Engineer: The target is an acetyltransferase (GNAT) domain-containing protein from Hymenobacteraceae.

Target sequence: MVEAVKYAPEHQLVWDAFVASSKNGTFLLQRDYLDYHADRFTDHSLLFYRKGKLIALLPANQTAQEVQSHGGLTYGGVISDGRMRTGIMLEVFEAMLAYYQGQGVRHIKYKAIPHIYHQLPSEEDLYALFRYQAVLYRRDVNSVVDINNRLPYSVLRKRKLKQAPLLVLEKSMAYDSFMQLKRELLQEKYQVMPAHSTAEILRLASCFPDNISLYTASEVGVLVAGIVIYETPTVAHAQYIGATARGLDIGALDVLTDWLLTEVYVHKKYFSFGVSTEQQGQYLNEGLARNKESYGGRTVVHDFYELAL

Starting minibinder: SQEEMWIFLIDLFNDFFSESGSSISDSSAIEKFREKAKKKLKKNFGDDDDELLEDMIDQLFFIIDS

Modelled complex:
Amino acid sequence: MVEAVKYAPEHQLVWDAFVASSKNGTFLLQRDYLDYHADRFTDHSLLFYRKGKLIALLPANQTAQEVQSHGGLTYGGVISDGRMRTGIMLEVFEAMLAYYQGQGVRHIKYKAIPHIYHQLPSEEDLYALFRYQAVLYRRDVNSVVDINNRLPYSVLRKRKLKQAPLLVLEKSMAYDSFMQLKRELLQEKYQVMPAHSTAEILRLASCFPDNISLYTASEVGVLVAGIVIYETPTVAHAQYIGATARGLDIGALDVLTDWLLTEVYVHKKYFSFGVSTEQQGQYLNEGLARNKESYGGRTVVHDFYELAL
Amino acid sequence: SQEEMWIFLIDLFNDFFSESGSSISDSSAIEKFREKAKKKLKKNFGDDDDELLEDMIDQLFFIIDS
């Protein structure tokens, strides 16, 4: 019988150790990342024990009668290790549902961890979602490159790469210069776009220096493009992208992306460009998707399920 | 120059979406912007390469969406 235990601060070491040895967890699921948003979210994460052993985790927050796994993350869901079995996952879901029902929860919004992040096959939760009659209510489209089986660049990307001048490409610590570049171009002038603060990226990069990196392209000492990468064991994900008008004109972003795909992250399985959908996945920004596809990106979905209690 | 086209396109984007407040999630506004941007770029720079103009707009959304 699986027992659900509510997360409390004394569990942090056990939580983080389990994430580190898991088959589908990433640094986003470490407590220092989750708890960065603690002032915006009421934690209701669970630990699952079977026969006295920790076998699974659920990162979660609660608002009123709704639980989300996790509202502050791109993806979430049940974290497990190589000991997981499909039948055990059914028991984990039974315990999860019983626990939250006993807490007066009426709905669980479940963000599945996309398969590209799995170090081993880890879709036992998708079967449990089906068995417990979860409803797929949102599907987002991510554009992803299989790094060891890359599809060709579009003709236009190839042209931009051929025409680009010599640029200095490097890993950089100058996050504030990069964020300034993004603000000056678009967001600072009108303040109409959602913006992650410079303080947020600086703090997360300092907490996760092995997972968060900035790569820049410079023309004769002038910063013209940059990409912030969130790196997991299997994925290099482009979290923030920026370029100046000059950088866009000369193909600096094309060169920088090519360098990441062909040299810097050649050892990863996947390069993720991010989602191109809006309105709970019902609208595809086709131009945005087309741009990501021009580098050889193809569709990996991010799925969101609802369980009624 | 094409750099001047980029500056014009970026200014046009900022002007267009400053009035909406939720520009990324509004599919109707996104489509209206694309058509307006192509028309204005052709008019002001005389460039009739639709594929190039579409790519420029696509790349703009690529850096904005992040």

Analyst: All structures and binding effects here are computed estimates, untested by experiment.

Engineer: In the first round, is binding impaired by the binder mutation S18→F?

Analyst: No, it's predicted to be preserved. In the binder's first helix, serine rests against target Y190. Phenylalanine also reaches target L186, but that brings no clear benefit, so the starting design remains the baseline.

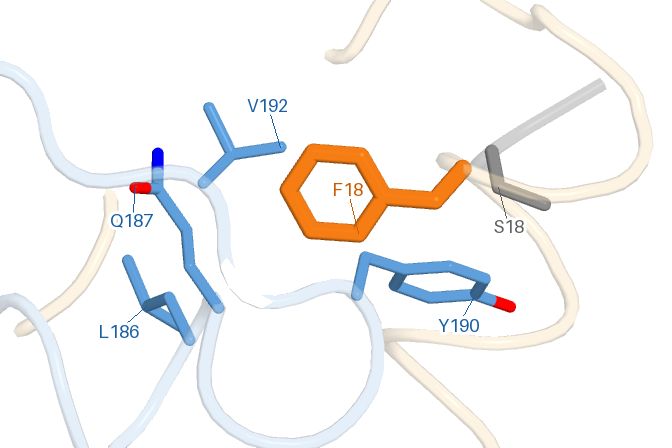
S18→F beside target L186, Q187, Y190 and V192, with the old side chain gray, the new one orange and target residues blue. The close-ups each come from a single predicted structure, whose polar contacts are dashed; the text goes by what most predictions agree on, which may be fewer bonds.

Engineer: What do E3→A, R34→S, Q59→K and F61→M together do to affinity?

Analyst: They reduce predicted affinity, so the baseline stays. A3 gives up a salt bridge to target R246, S34 loses steady contact, and M61 is as peripheral as F61. In the third helix, K59 pairs with target D254 but sits near the positively charged R157. No single mutation can be blamed.

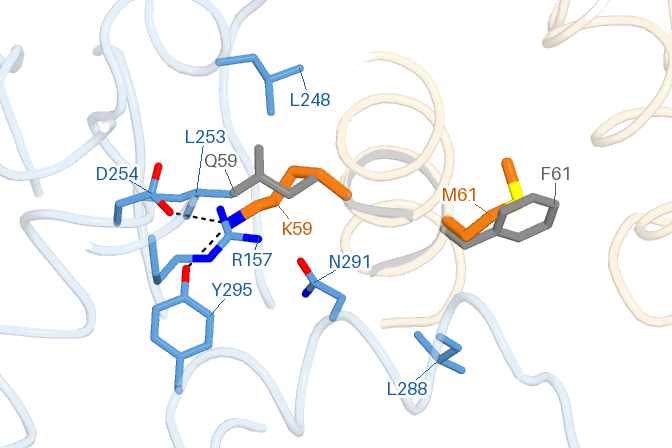
Q59→K and F61→M, with target residues including R157, L248, D254 and L288.

Engineer: How does E3→Y alter the interaction?

Analyst: The modelled interaction is enhanced, making this the baseline. Near the start of the first helix, glutamate pairs with target R246 but lies close to the negative D249. Tyrosine packs against both and A245, while its backbone hydrogen-bonds to D249. Removing repulsion and adding packing probably outweighs the lost salt bridge.

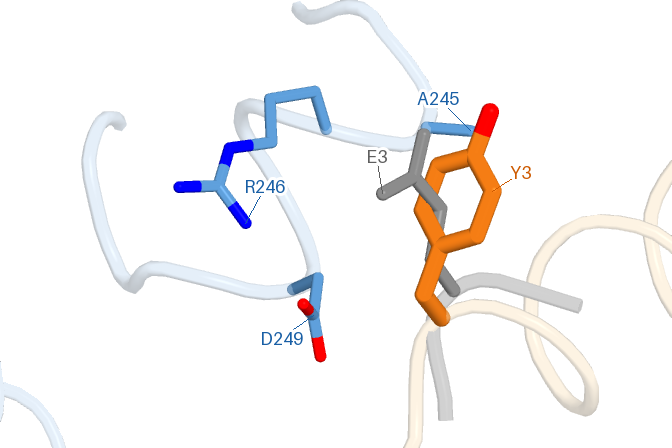
E3→Y beside target A245, R246 and D249.

Engineer: Should a variant with E31→Q, L52→A, D58→P and F62→Q keep, gain or lose binding?

Analyst: It's expected to lose binding and isn't kept. F62, in the third helix, fills a largely hydrophobic pocket including target I241, L253, F273 and L288. Glutamine retains only L288 packing and a hydrogen bond to N291. P58 loses the salt bridge to target R290 and may distort the helix. Q31 drops a hydrogen bond to target Y283, while A52 is marginal.

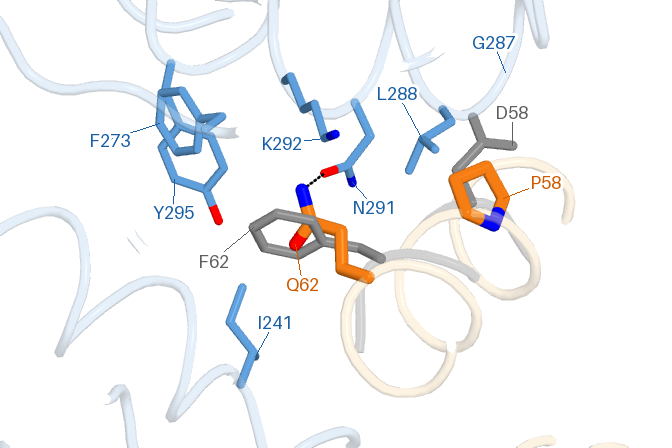
F62→Q and D58→P, with target residues including I241, F273, G287, L288 and N291.

Engineer: With Y3→H, N14→V, D15→L and E54→Q, does it bind less or more avidly than the baseline?

Analyst: Less avidly, by prediction, so we keep the baseline. H3 no longer packs against target R246, and V14 cannot make asparagine's hydrogen bond to the target's L185 backbone. Q54 trades a salt bridge with target R290 for a hydrogen bond, and L15 finds no steady partner. Those losses may add up.

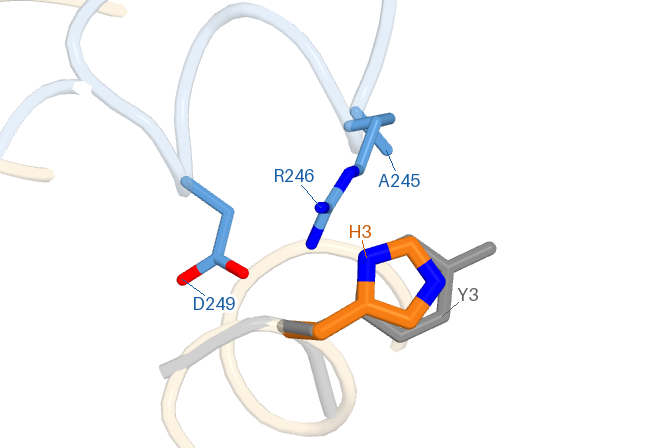
Y3→H beside target A245, R246 and D249.

Engineer: Is binding impaired by D58→T?

Analyst: Yes, severely in the prediction, and the mutation is dropped. Threonine still touches target G287 but loses the R290 salt bridge, and binder F62 loses contact with target N291. Threonine's branching near the backbone also suits helices poorly, so shape may matter alongside charge.

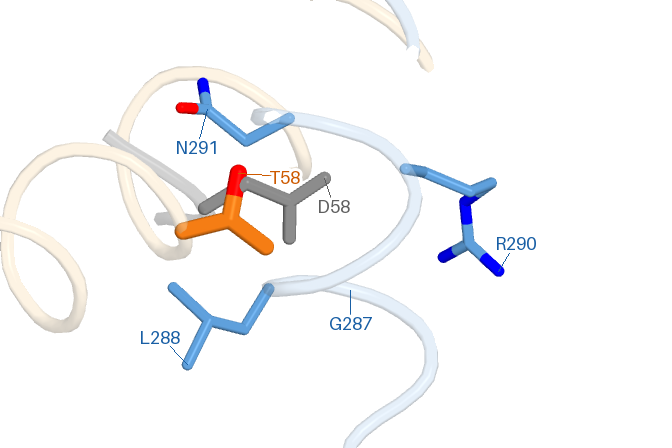
D58→T beside target G287, L288, R290 and N291.

Engineer: What do E31→G, R34→K, D55→S and F61→E do to affinity?

Analyst: They leave predicted affinity about level, and the baseline stands. G31 loses target Y283, and S55 gives up the salt bridge to target R157. However, K34 and E61 each hydrogen-bond to target N285, which may compensate.

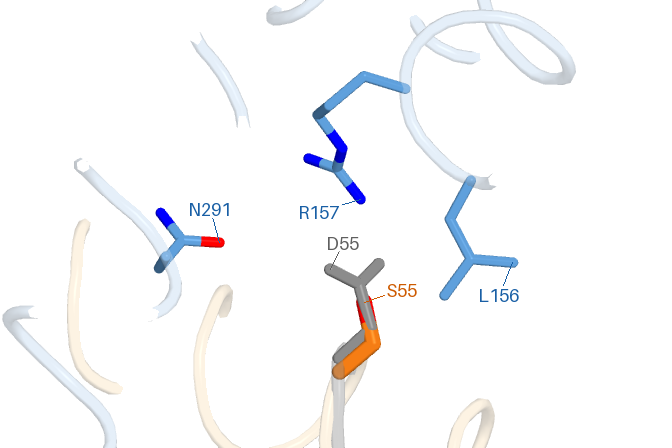
D55→S beside target L156, R157 and N291.

Engineer: How do D15→F, E51→Y, E54→R and Q59→G alter the interaction?

Analyst: The modelled interaction is greatly diminished, so none is kept. R54 turns attraction to target R290 into likely repulsion. G59 loses packing against target L248 and may loosen the third helix. Neither new aromatic ring makes substantial contact.

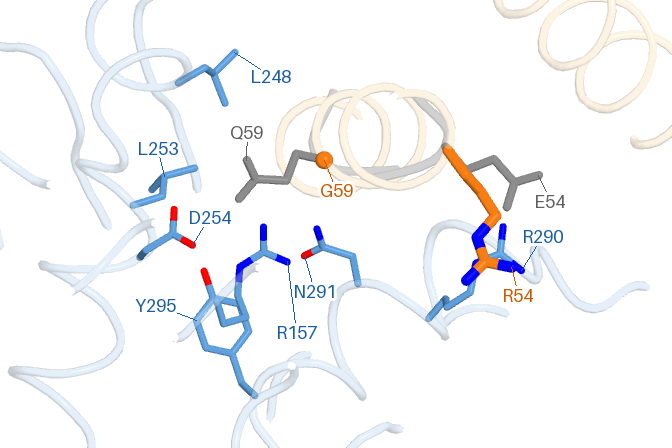
Q59→G and E54→R, with target residues including L248, R290 and N291.

Engineer: Should Y3→L, S18→I and S27→G keep, gain or lose binding?

Analyst: The variant is expected to gain binding and becomes the baseline. L3 keeps tyrosine's contacts with target A245 and D249, and I18 packs against target K189 as well as Y190. In the second helix, G27 loses target Y283 but hydrogen-bonds to Q279 through its backbone. The salt bridge from binder E54 to target R290 disappears, so it seems dispensable here. Which mutation drives the gain is unresolved.

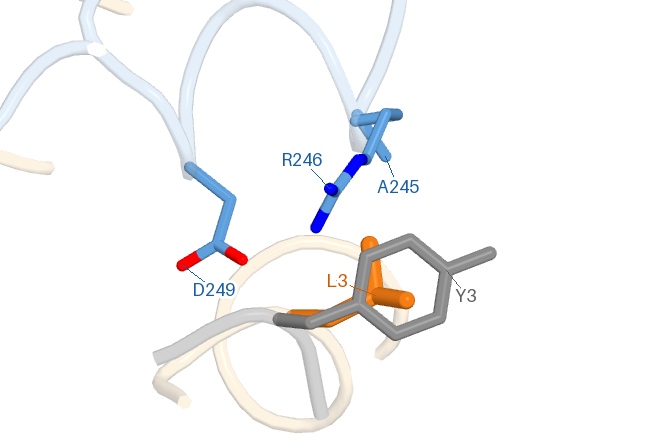
Y3→L beside target A245, R246 and D249.

Engineer: Does S25→T bind less or more avidly?

Analyst: About equally avidly in the model, leaving the baseline unchanged. This binder loop residue swaps a hydrogen bond to target E278 for packing against it, apparently an even trade.

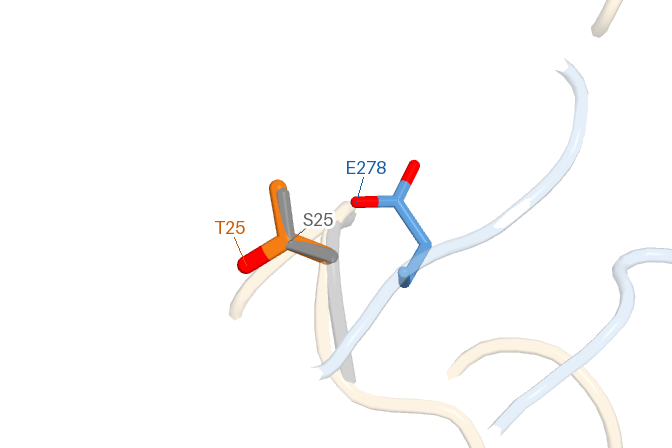
S25→T beside target E278.

Engineer: Is binding impaired by W6→Y, K40→L, D58→N and I64→M?

Analyst: Not at all; it's predicted to be enhanced, and all four enter the baseline. Y6 keeps tryptophan's contacts with target A245, L248 and D249. N58 gives up the R290 salt bridge but hydrogen-bonds to the target's G287 backbone and packs against N291. That suggests position 58 can do without charge, and that threonine's problem was partly fit. M64 shifts from target L186 to L185, while position 40 stays off the interface. Credit belongs to the set.

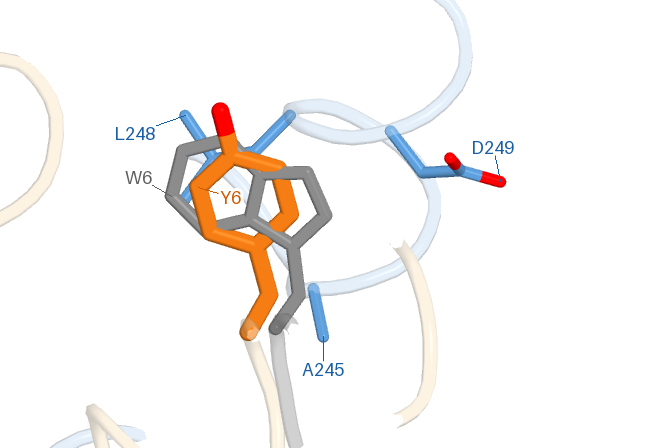
W6→Y beside target A245, L248 and D249.

Engineer: What do S20→E, D26→N and F62→W do to affinity?

Analyst: They leave computed affinity much the same, so the baseline holds. E20 has no steady partner, and N26 only grazes target Q279, as aspartate did. W62 loses target N291 and K292 but keeps the pocket's hydrophobic contacts, which probably explains the tolerance.

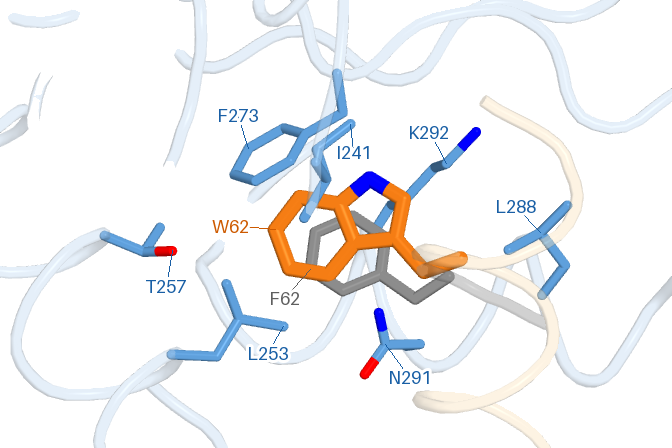
F62→W, with target residues including I241, L253, F273 and L288.

Engineer: How do Y6→S, S25→Y, G27→L and F62→M alter the interaction?

Analyst: The predicted interaction is sharply diminished, and they're discarded. S6 keeps only target A245, and M62 no longer reaches target L253, F273, K292 or Y295. Y25 and L27 trade hydrogen bonds to target E278 and Q279 for packing. Losing two aromatic anchors is a plausible cause, though neither is isolated.

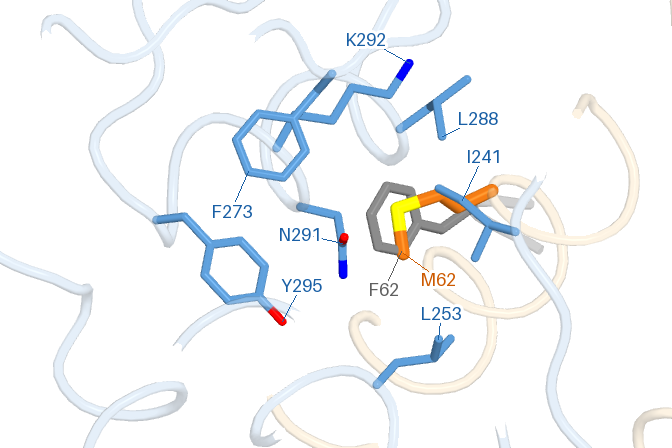
F62→M, with target residues including I241, L253, F273 and Y295.

Engineer: Should S66→F keep, gain or lose binding?

Analyst: It's expected to keep binding, without replacing the baseline. The binder's terminal serine hydrogen-bonds to target K182 and the I241 backbone. Phenylalanine gives up both and packs against target L186, which may offset the loss.

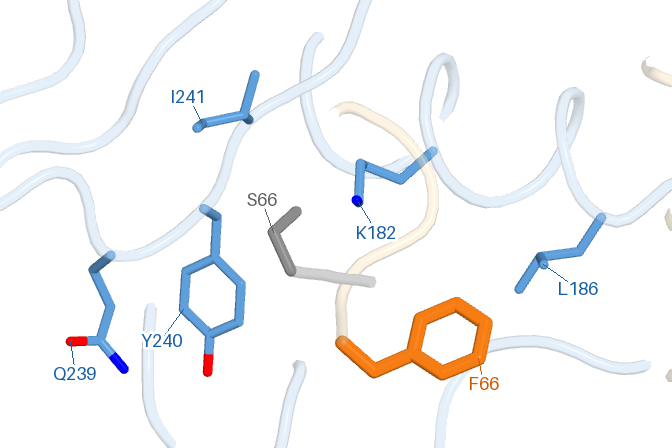
S66→F, with target residues including K182, L186, Y240 and I241.

Engineer: Does F62→W alone bind less or more avidly?

Analyst: About equally avidly, by prediction, so F62 stays. Tryptophan again contacts target I241, L253, F273, L288 and Y295 while losing N291 and K292. The pocket seems to accept a larger ring without rewarding it.

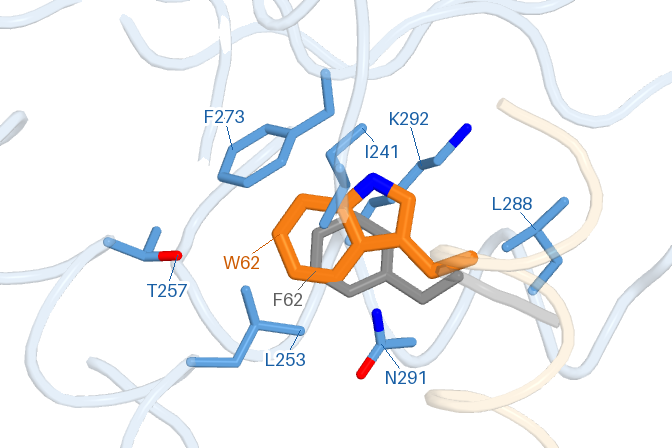
F62→W on its own, with target residues including I241, L253, F273 and L288.

Engineer: Is binding impaired by Y6→R, N14→D and F61→V?

Analyst: Yes, the model shows it heavily impaired, and the baseline stays. R6 loses target A245 and brings positive charge near K160. D14 loses hydrogen bonds to target Y190 and the L185 backbone; unlike asparagine, aspartate cannot donate one to a backbone carbonyl. V61 only brushes target L288. Any of these could contribute.

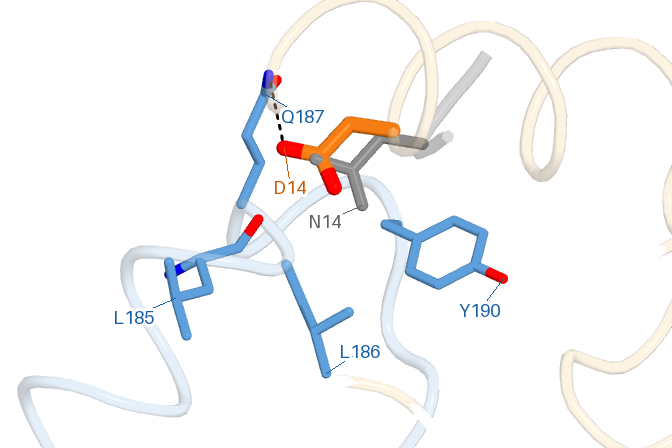
N14→D beside target L185, L186, Q187 and Y190.

Engineer: Which design is best overall?

Analyst: The baseline from round eleven. It carries E3→L (by way of tyrosine), W6→Y, S18→I, S27→G, K40→L, D58→N and I64→M. Its modelled interface is confident, and it is predicted to bind far better than the start.

Final sequence: SQLEMYIFLIDLFNDFFIESGSSISDGSAIEKFREKAKKLLKKNFGDDDDELLEDMINQLFFIMDS

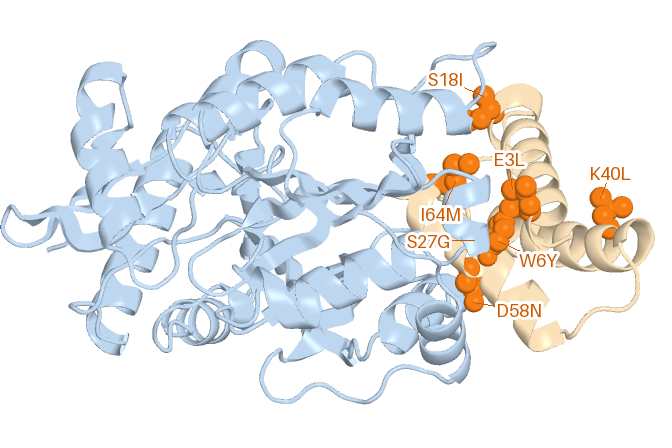
The final complex, with the target pale blue, the binder pale orange and side chains that differ from the start as orange spheres.

Engineer: What does this target want from a binder?

Analyst: On the binder's first helix, the predictions favor leucine or tyrosine at 3 and an aromatic at 6, covering the target's A245 to D249 patch. They also favor asparagine at 14 for the target's L185 backbone, with I10 and I18 packing nearby.

On the third helix, they favor phenylalanine or tryptophan at 62, in the pocket around target I241, L253 and F273, with hydrophobic residues at 63 and 64 against L185. Position 58 suits asparagine or aspartate beside target G287. Positions 18, 25 and 66 tolerate the single substitutions tried.

The clearest thing to avoid is threonine at 58. With less certainty, because the mutations came in groups, the predictions also disfavor proline at 58, glycine at 59, non-aromatic residues at 6 or 62, replacing N14, and positive charge at 54 facing target R290.